Side-chain replacements in a nanobody designed against a Kingella negevensis nucleotidyltransferase domain protein

The target is the polymerase beta nucleotidyltransferase domain-containing protein from Kingella negevensis.

Target sequence: MIDLTETHYHIVQAILSRYLPPHYRAWAFGSRVKGTTRQYSDLNLAIISKTPLDLTTLTLLENAFSDSDLPFIVDIVDWASCDRVFQQIIQQNYQEIPF

Starting nanobody, numbered sequentially along the chain: EVQLVESGGGLVQPGGSLRLSCAASGRTFEIRSMAWFRQAPGQEREFVAGIRVLDGRTLYADSVRGRFTNSRDNSKNTLYLQMNSLRAEDTAVYYCAAAKYSLSGSLMQEYAVHYWGQGTLVTVSS

Here is the predicted structure of the unmutated complex.
């Protein structure tokens, strides 16, 4: 499904659970979902909510991923800030990460 | 709202150098990545170089790797593109771009860009 090791997957889940309120969802998309992953390809996560993610929470997430043991960059996309074309692209090929 | 203003374009001989600047103003705290795109006559706009605000990681199109250097001055919200060893095929209008999220890998596409500058013309001709 998602091209992540079990260890990396659990690190991602732990960070999301720690910093996101329970009504948010997270969708992985991009190369790690399409099967086009290269070693150390970025992980792209869309944070799903009706309203934009506040700056404090976004900053905390970015810092937590940067400080983690993950060997790749995690890019956070705020779904509510995406235009419709980008949202449609994400919707065509994503995998939810439950946390 | 974010405004992006490019400068530094001009006429240069093959093998020469130019440095482009892009000054960002307005709600610059929203910017998570910046990039340069270019468009030659009759061509689609293409990615040239990008930079993540958080850590300064840079990405380059294969056609410019080793010749162009992308950098950013966080204190001035200014993006730079140092272009060395210029070739005729580098002739294009160069656009500054910014996004509210980090753009990387296959996401370096026009549809992921939130803000565009008006562009600056670079002409490489003998």
């Amino acid at each position: 499904m998602i091209d992540l090791t079990e260890t990396h997957y659990h690190i991602v889940q732990a960070i999301l659970s720690r910093y996101l309120p329970p009504h948010y969802r997270a969708w992985a998309f991009g190369s790690r979902v399409k099967g086009t992953t290269r070693q150390y390809s970025d992980l792209n996560l869309a944070i799903i909510s009706k309203t934009p993610l506040d700056l404090t929470t976004l900053t905390l997430l970015e810092n937590a991923f940067s400080d983690s043991d993950l060997p790749f960059i995690v890019d956070i996309v705020d779904w509510a800030s995406c235009d419709r074309v980008f949202q449609q692209i994400i919707q065509q090929n994503y995998q939810e990460i439950p946390f | 709202e974010v405004q992006l203003v490019e400068s530094g374009g001009g006429l240069v001989q093959p093998g020469g150098s130019l440095r482009l600047s892009c000054a960002a103003s307005g709600r610059t705290f929203e910017i998570r990545s910046m990039a340069w795109f270019r468009q030659a006559p009759g061509q689609e706009r293409e990615f040239v170089a990008g930079i993540r605000v958080l850590d300064g990681r840079t990405l380059y199109a294969d056609s410019v790797r080793g010749r162009f250097t992308n950098s950013r001055d966080n204190s001035k919200n200014t993006l730079y593109l140092q272009m060395n060893s210029l070739r005729a095929e580098d002739t294009a209008v160069y656009y500054c771009a910014a996004a509210k999220y980090s753009l990387s890998g296959s996401l370096m596409q026009e549809y992921a860009v939130h803000y565009w500058g008006q562009g600056t013309l670079v002409t490489v001709s003998s």

All structures and effects described here are computed, not measured, and real binding may differ.

The first variant, L107W in CDR3, is predicted to diminish binding greatly. In the starting design, which serves as the parent, L107 rests against F29, N44 and F86 of the target. With tryptophan, the nanobody cannot be placed reliably, possibly because the fused rings are too large for this partly aromatic site.

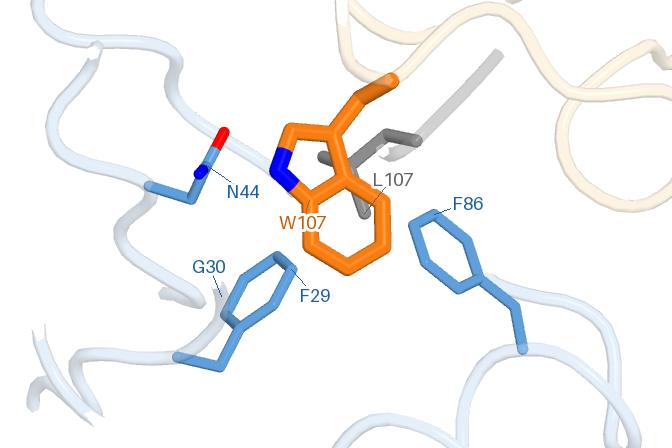
L107W beside target F29, G30, N44 and F86, with the old side chain in gray, the new one in orange and the target's residues in blue. Throughout, dashed lines are the polar contacts of just the one model drawn; the text follows the consensus of the predictions, so the two can differ.

R52G, in CDR2, gives a large predicted loss. The parent's arginine lies along target I73 and forms a salt bridge with D75 on a target strand. Glycine supplies neither the charge nor the reach, which probably explains why the modelled binding position becomes uncertain.

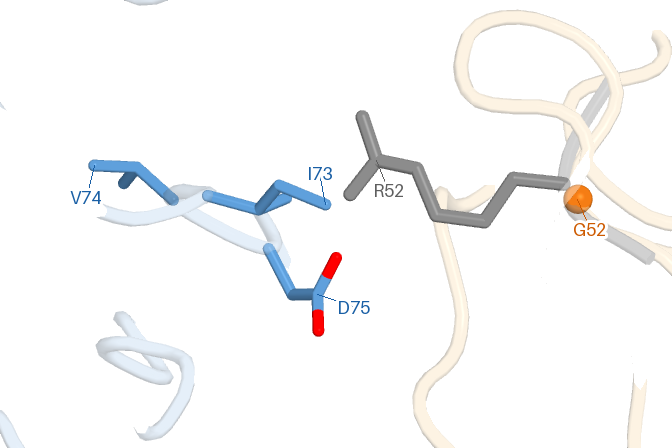
R52G with target I73, V74 and D75.

With L103H in CDR3, computed binding goes down sharply. The leucine only grazes target D75, yet the histidine variant has no dependable position on the target. So slight a contact does not explain the loss.

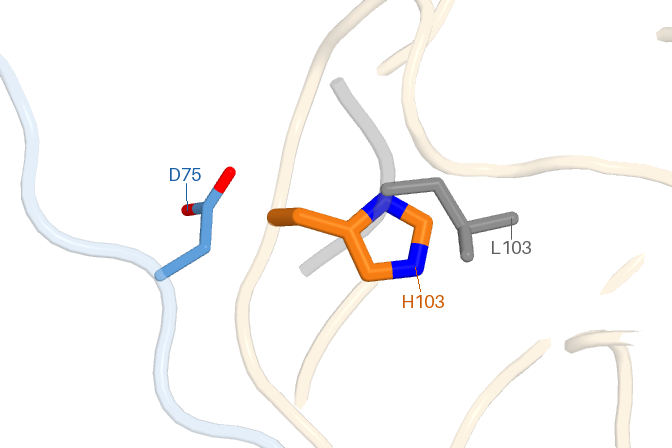
L103H with target D75.

R52F makes a much poorer predicted binder, again with an uncertain placement. Phenylalanine could in principle cover target I73, but it cannot pair with D75. Nonpolar bulk appears to be no substitute for arginine beside this carboxylate.

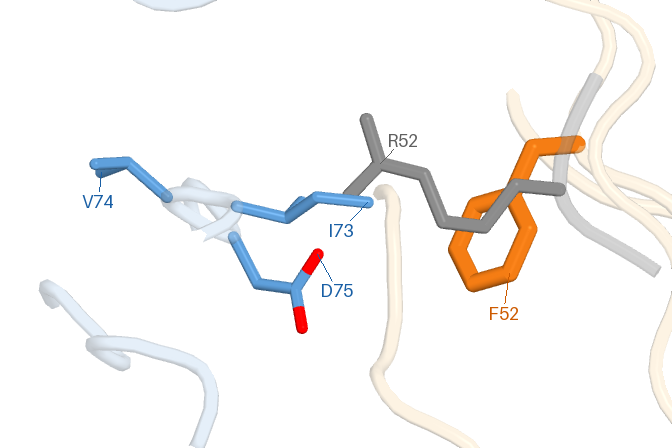
R52F with target I73, V74 and D75.

Y101F, in CDR3, is predicted to boost binding. The tyrosine contacts target V77, C82 and F86, and the phenylalanine keeps these while adding D78 and S81. Removing the hydroxyl may let the ring settle more closely into this largely nonpolar site between strand and helix. Although nanobody R32 loses its contact with target L58, the variant becomes the parent.

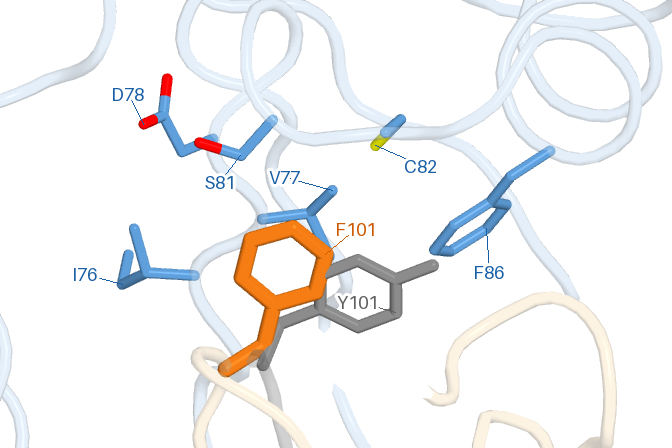
Y101F with target V77, D78, S81, C82 and F86.

L54Q/A112D is predicted to be very harmful. In the parent, L54 of CDR2 leans on target E62 and A112 of CDR3 touches target F86, whereas the variant has no well-defined binding position. A carboxylate next to a phenyl ring is a plausible liability, but the effects of the two replacements cannot be separated.

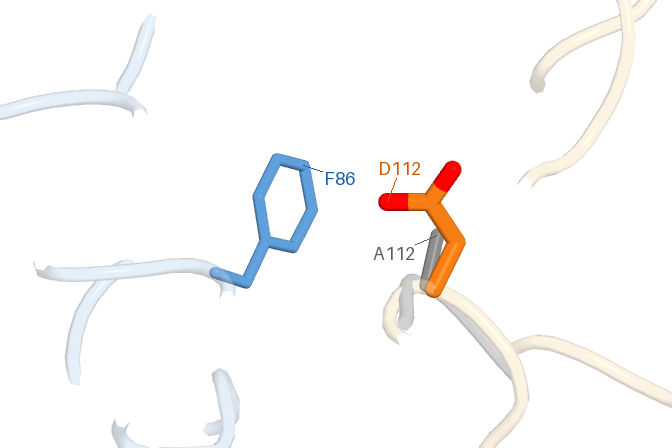
A112D near target F86, with the variant laid onto the earlier design's pose.

Computed binding also goes down steeply for E30R/K100Y. E30 in CDR1 has no consistent contact with the target, and K100 in CDR3 only brushes target L58. The model cannot dock the variant with any certainty, a result that these marginal contacts neither explain nor assign to one replacement.

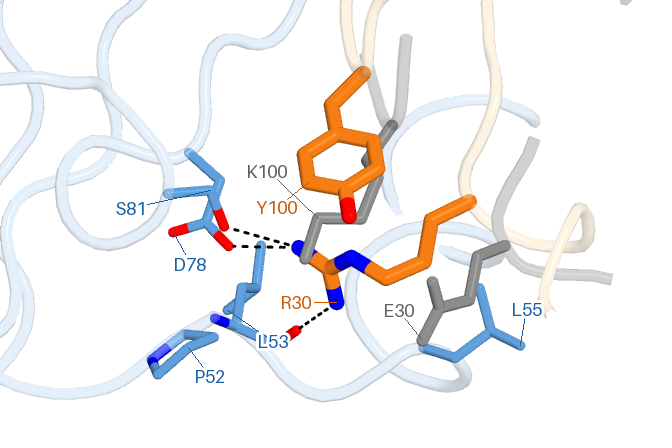
E30R/K100Y with target P52, L53, L55, D78 and S81.

G105L, in CDR3, brings a large predicted gain. The glycine is at the edge of contact with target D42, and the leucine makes no lasting contact at all. Elsewhere, nanobody R52 gains a salt bridge with D42, while R57 leaves target I73 and the hydrogen bonds from R32 to target T59 and from S104 to target D42 disappear. The benefit seems indirect, perhaps because replacing a flexible glycine restricts the shape of the loop. The parent is now Y101F/G105L.

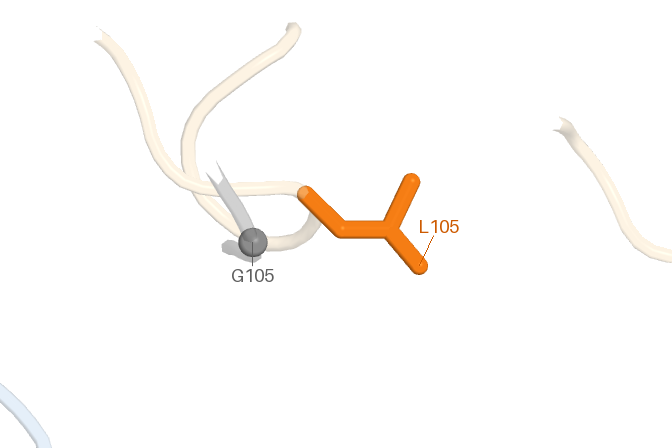
G105L, with the old binder laid onto the new pose and no target residue close enough to be drawn.

L107R is predicted to diminish binding severely. The leucine's contacts with target F29 and F86 give way to a positive charge close to target K34, and nanobody R52 loses its bridge to target D42. Nanobody R32 and R57 recover their contacts with target T59 and I73, but these probably cannot offset charge repulsion and the loss of nonpolar packing.

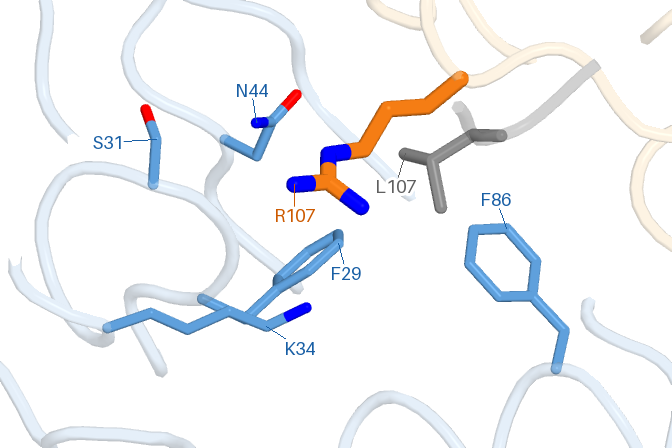
L107R with target F29, S31, K34, N44 and F86.

L107Y likewise gives a large predicted loss. The tyrosine keeps the leucine's contacts with target F29 and F86 and adds G30. Nanobody S104 gains a backbone hydrogen bond to target D75, while L54 comes away from target E62. The local contacts do not account for the loss, though the distant changes suggest that the larger ring shifts the nanobody in this parent.

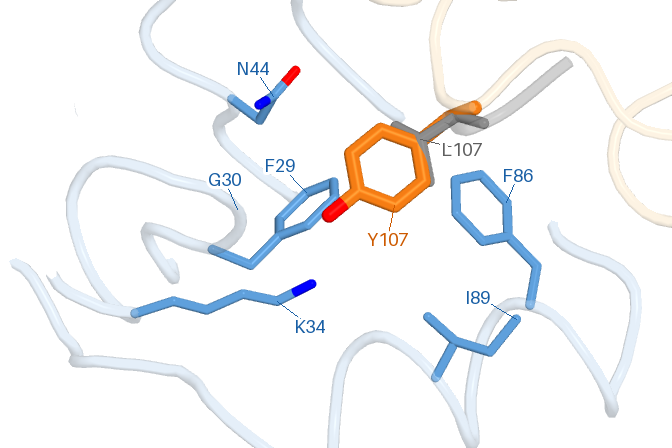
L107Y with target F29, G30, K34, N44 and F86.

For L54R, computed binding goes down a long way. The leucine sits against target E62, but the arginine only skims E62, I73, V74 and D75, forming no salt bridge despite the nearby acids. New contacts from nanobody R52 to target I73 and from S104 to target D75 do not compensate. The compact leucine may simply fit better here.

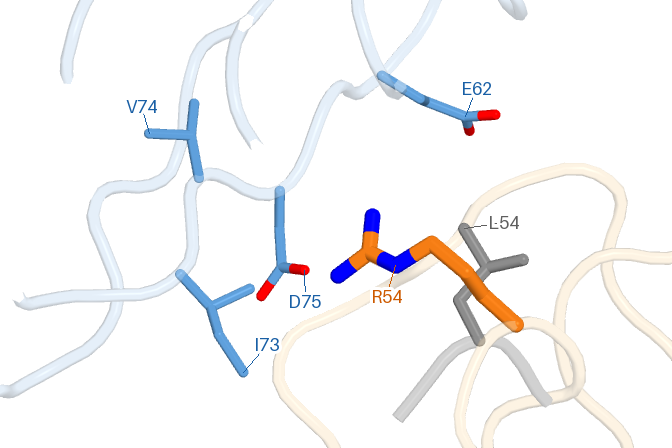
L54R with target E62, I73, V74 and D75.

R52K/L54R is a poorer predicted binder than the parent, although the loss is smaller than for L54R alone. K52 preserves the salt bridges to target D42 and D75, and R54 now rests against target E62 and hydrogen-bonds to N63. Nanobody S102 and S104 gain hydrogen bonds to target D75 and R57 returns to target I73, but L107 loses target F86. The added polar contacts may be worth less than the lost nonpolar one.

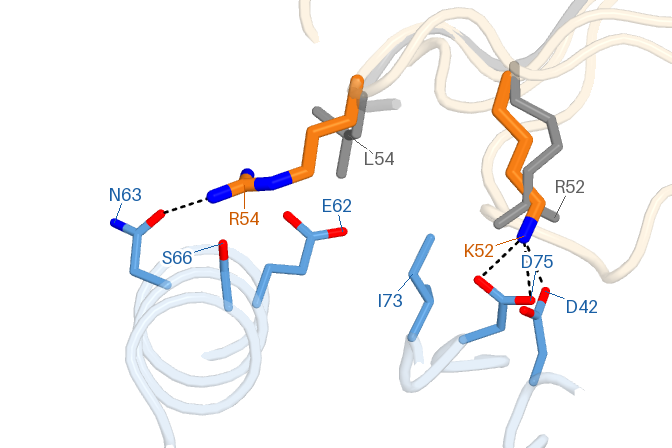
R52K/L54R with target D42, E62, N63, S66, I73 and D75.

F101S is predicted to be highly harmful and leaves the placement of the nanobody in doubt. The parent's phenylalanine spans target V77, D78, S81, C82 and F86. A small polar serine cannot cover that surface, which suggests that the ring is a main anchor.

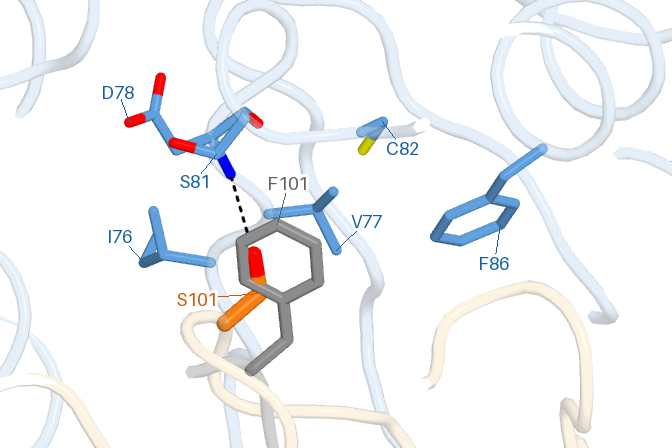
F101S with target V77, D78, S81, C82 and F86.

A large predicted loss follows S102R/Y111T, both in CDR3. S102 has only a glancing contact with target D75, whereas Y111 covers V85, F86 and I89 on a target helix. The variant has no reliable binding position. Removing the ring from that hydrophobic face is a likely cause, but the arginine may also contribute.

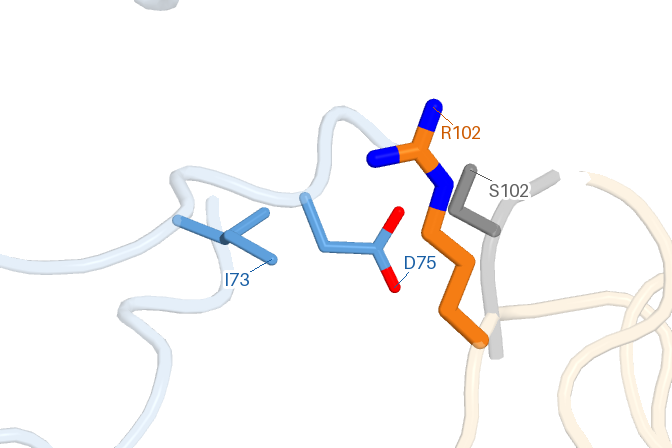
S102R, one replacement of the pair, with target I73 and D75.

F101Y, which restores the starting residue while keeping L105, sends computed binding sharply down. The ring retains target V77, C82 and F86 but loses D78 and S81. Nanobody R32 shifts toward target L58 and T59, R57 regains target I73, and R52 loses its bridge to target D42. The hydroxyl thus appears to affect the seating of the whole nanobody, and L105 does not make up for it.

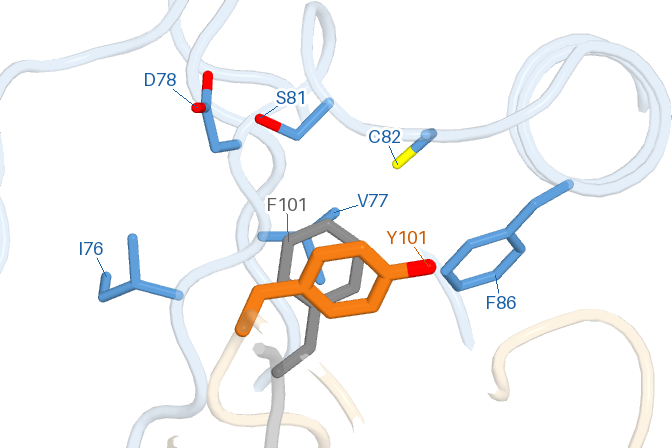
F101Y with target V77, D78, S81, C82 and F86.

R32K/F101Y is also a far poorer predicted binder. In the parent, R32 of CDR1 lies against target E62 and forms a salt bridge with it, while F101 fills the site around target V77 and F86. Unlike F101Y alone, this variant cannot be positioned reliably. That hints at a further cost from the shorter lysine, but F101Y is already enough for a large loss.

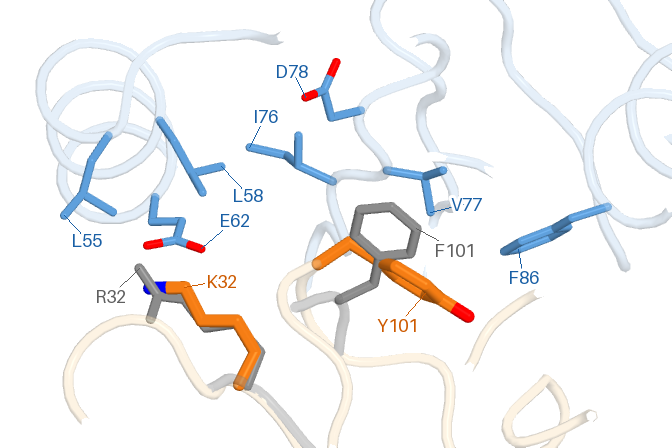
R32K/F101Y with target L55, L58, E62, V77, D78 and F86, with the variant laid onto the earlier design's pose.

R52K alone is predicted to diminish binding greatly. Lysine retains the bridges to target D42 and D75, and nanobody S102 and S104 gain hydrogen bonds to target D75, with S104 also reaching N44. However, nanobody L54 separates from target E62 and L107 from target F86. Charge alone seems insufficient, and arginine's length and flat guanidinium group may hold the nanobody where those other contacts can form.

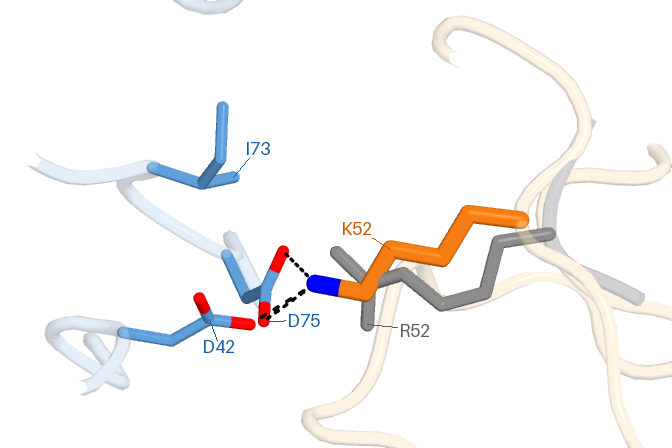
R52K with target D42, I73 and D75.

R52S produces another large predicted loss. Serine makes no persistent contact with the target, so this position no longer bridges to target D42 and D75. A new hydrogen bond from nanobody S102 to D75 is apparently a weak substitute.

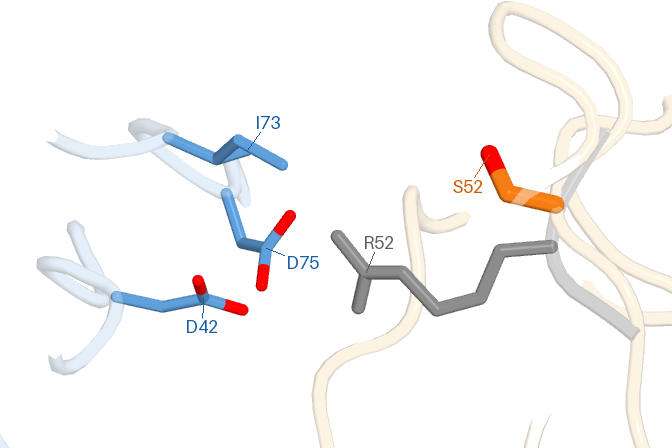
R52S with target D42, I73 and D75.

L107Y/V113F, both in CDR3, is predicted to be helpful. Y107 keeps the leucine's contacts with target F29 and F86 and adds N44, rather than the G30 it reaches when introduced alone. Neither valine nor phenylalanine at 113 contacts the target consistently. Since L107Y alone is a large predicted loss in the same parent, V113F makes the difference, perhaps by supporting a loop shape that accommodates the tyrosine. V113F is not tested alone, so whether the tyrosine itself helps is unknown. Both replacements are kept.

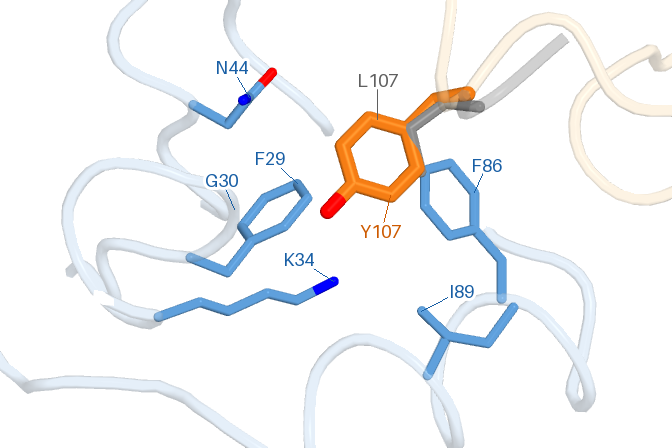
L107Y, as part of L107Y/V113F, with target F29, G30, K34, N44, F86 and I89.

The best design is Y101F/G105L/L107Y/V113F, a much better predicted binder than the starting nanobody, with a confidently modelled interface.

Final sequence: EVQLVESGGGLVQPGGSLRLSCAASGRTFEIRSMAWFRQAPGQEREFVAGIRVLDGRTLYADSVRGRFTNSRDNSKNTLYLQMNSLRAEDTAVYYCAAAKFSLSLSYMQEYAFHYWGQGTLVTVSS

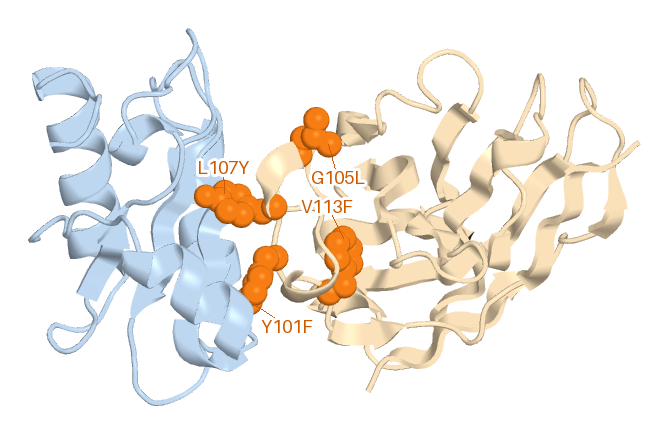
The final complex, with the target in pale blue, the nanobody in pale orange and the side chains that differ from the start as orange spheres.

The predictions favor a binder that covers the hydrophobic surface around target F86, which nanobody F101, L103, Y107, Y111 and A112 all touch in the final design. Position 101 does best with phenylalanine, rather than tyrosine or serine. Position 107 suits leucine, or tyrosine when F113 is present, but not tryptophan or an arginine near target K34. Leucine at 103 is preferred to histidine, and Y111 and A112 are reasonable to keep, although they are changed only in pairs. Leucine at 105 and, alongside Y107, phenylalanine at 113 appear to help without steadily touching the target.

On the acidic part of the target, the predictions favor arginine at nanobody position 52, pairing with target D42 and D75, and even lysine falls short. The final design also retains R57 against target D42, and R32 and L54 against target E62. The changes to avoid are those that add polarity to the hydrophobic anchors, replace R52, or trade nonpolar packing for extra hydrogen bonds. A nearby acid does not by itself justify a new positive charge, as the predicted loss with L54R shows.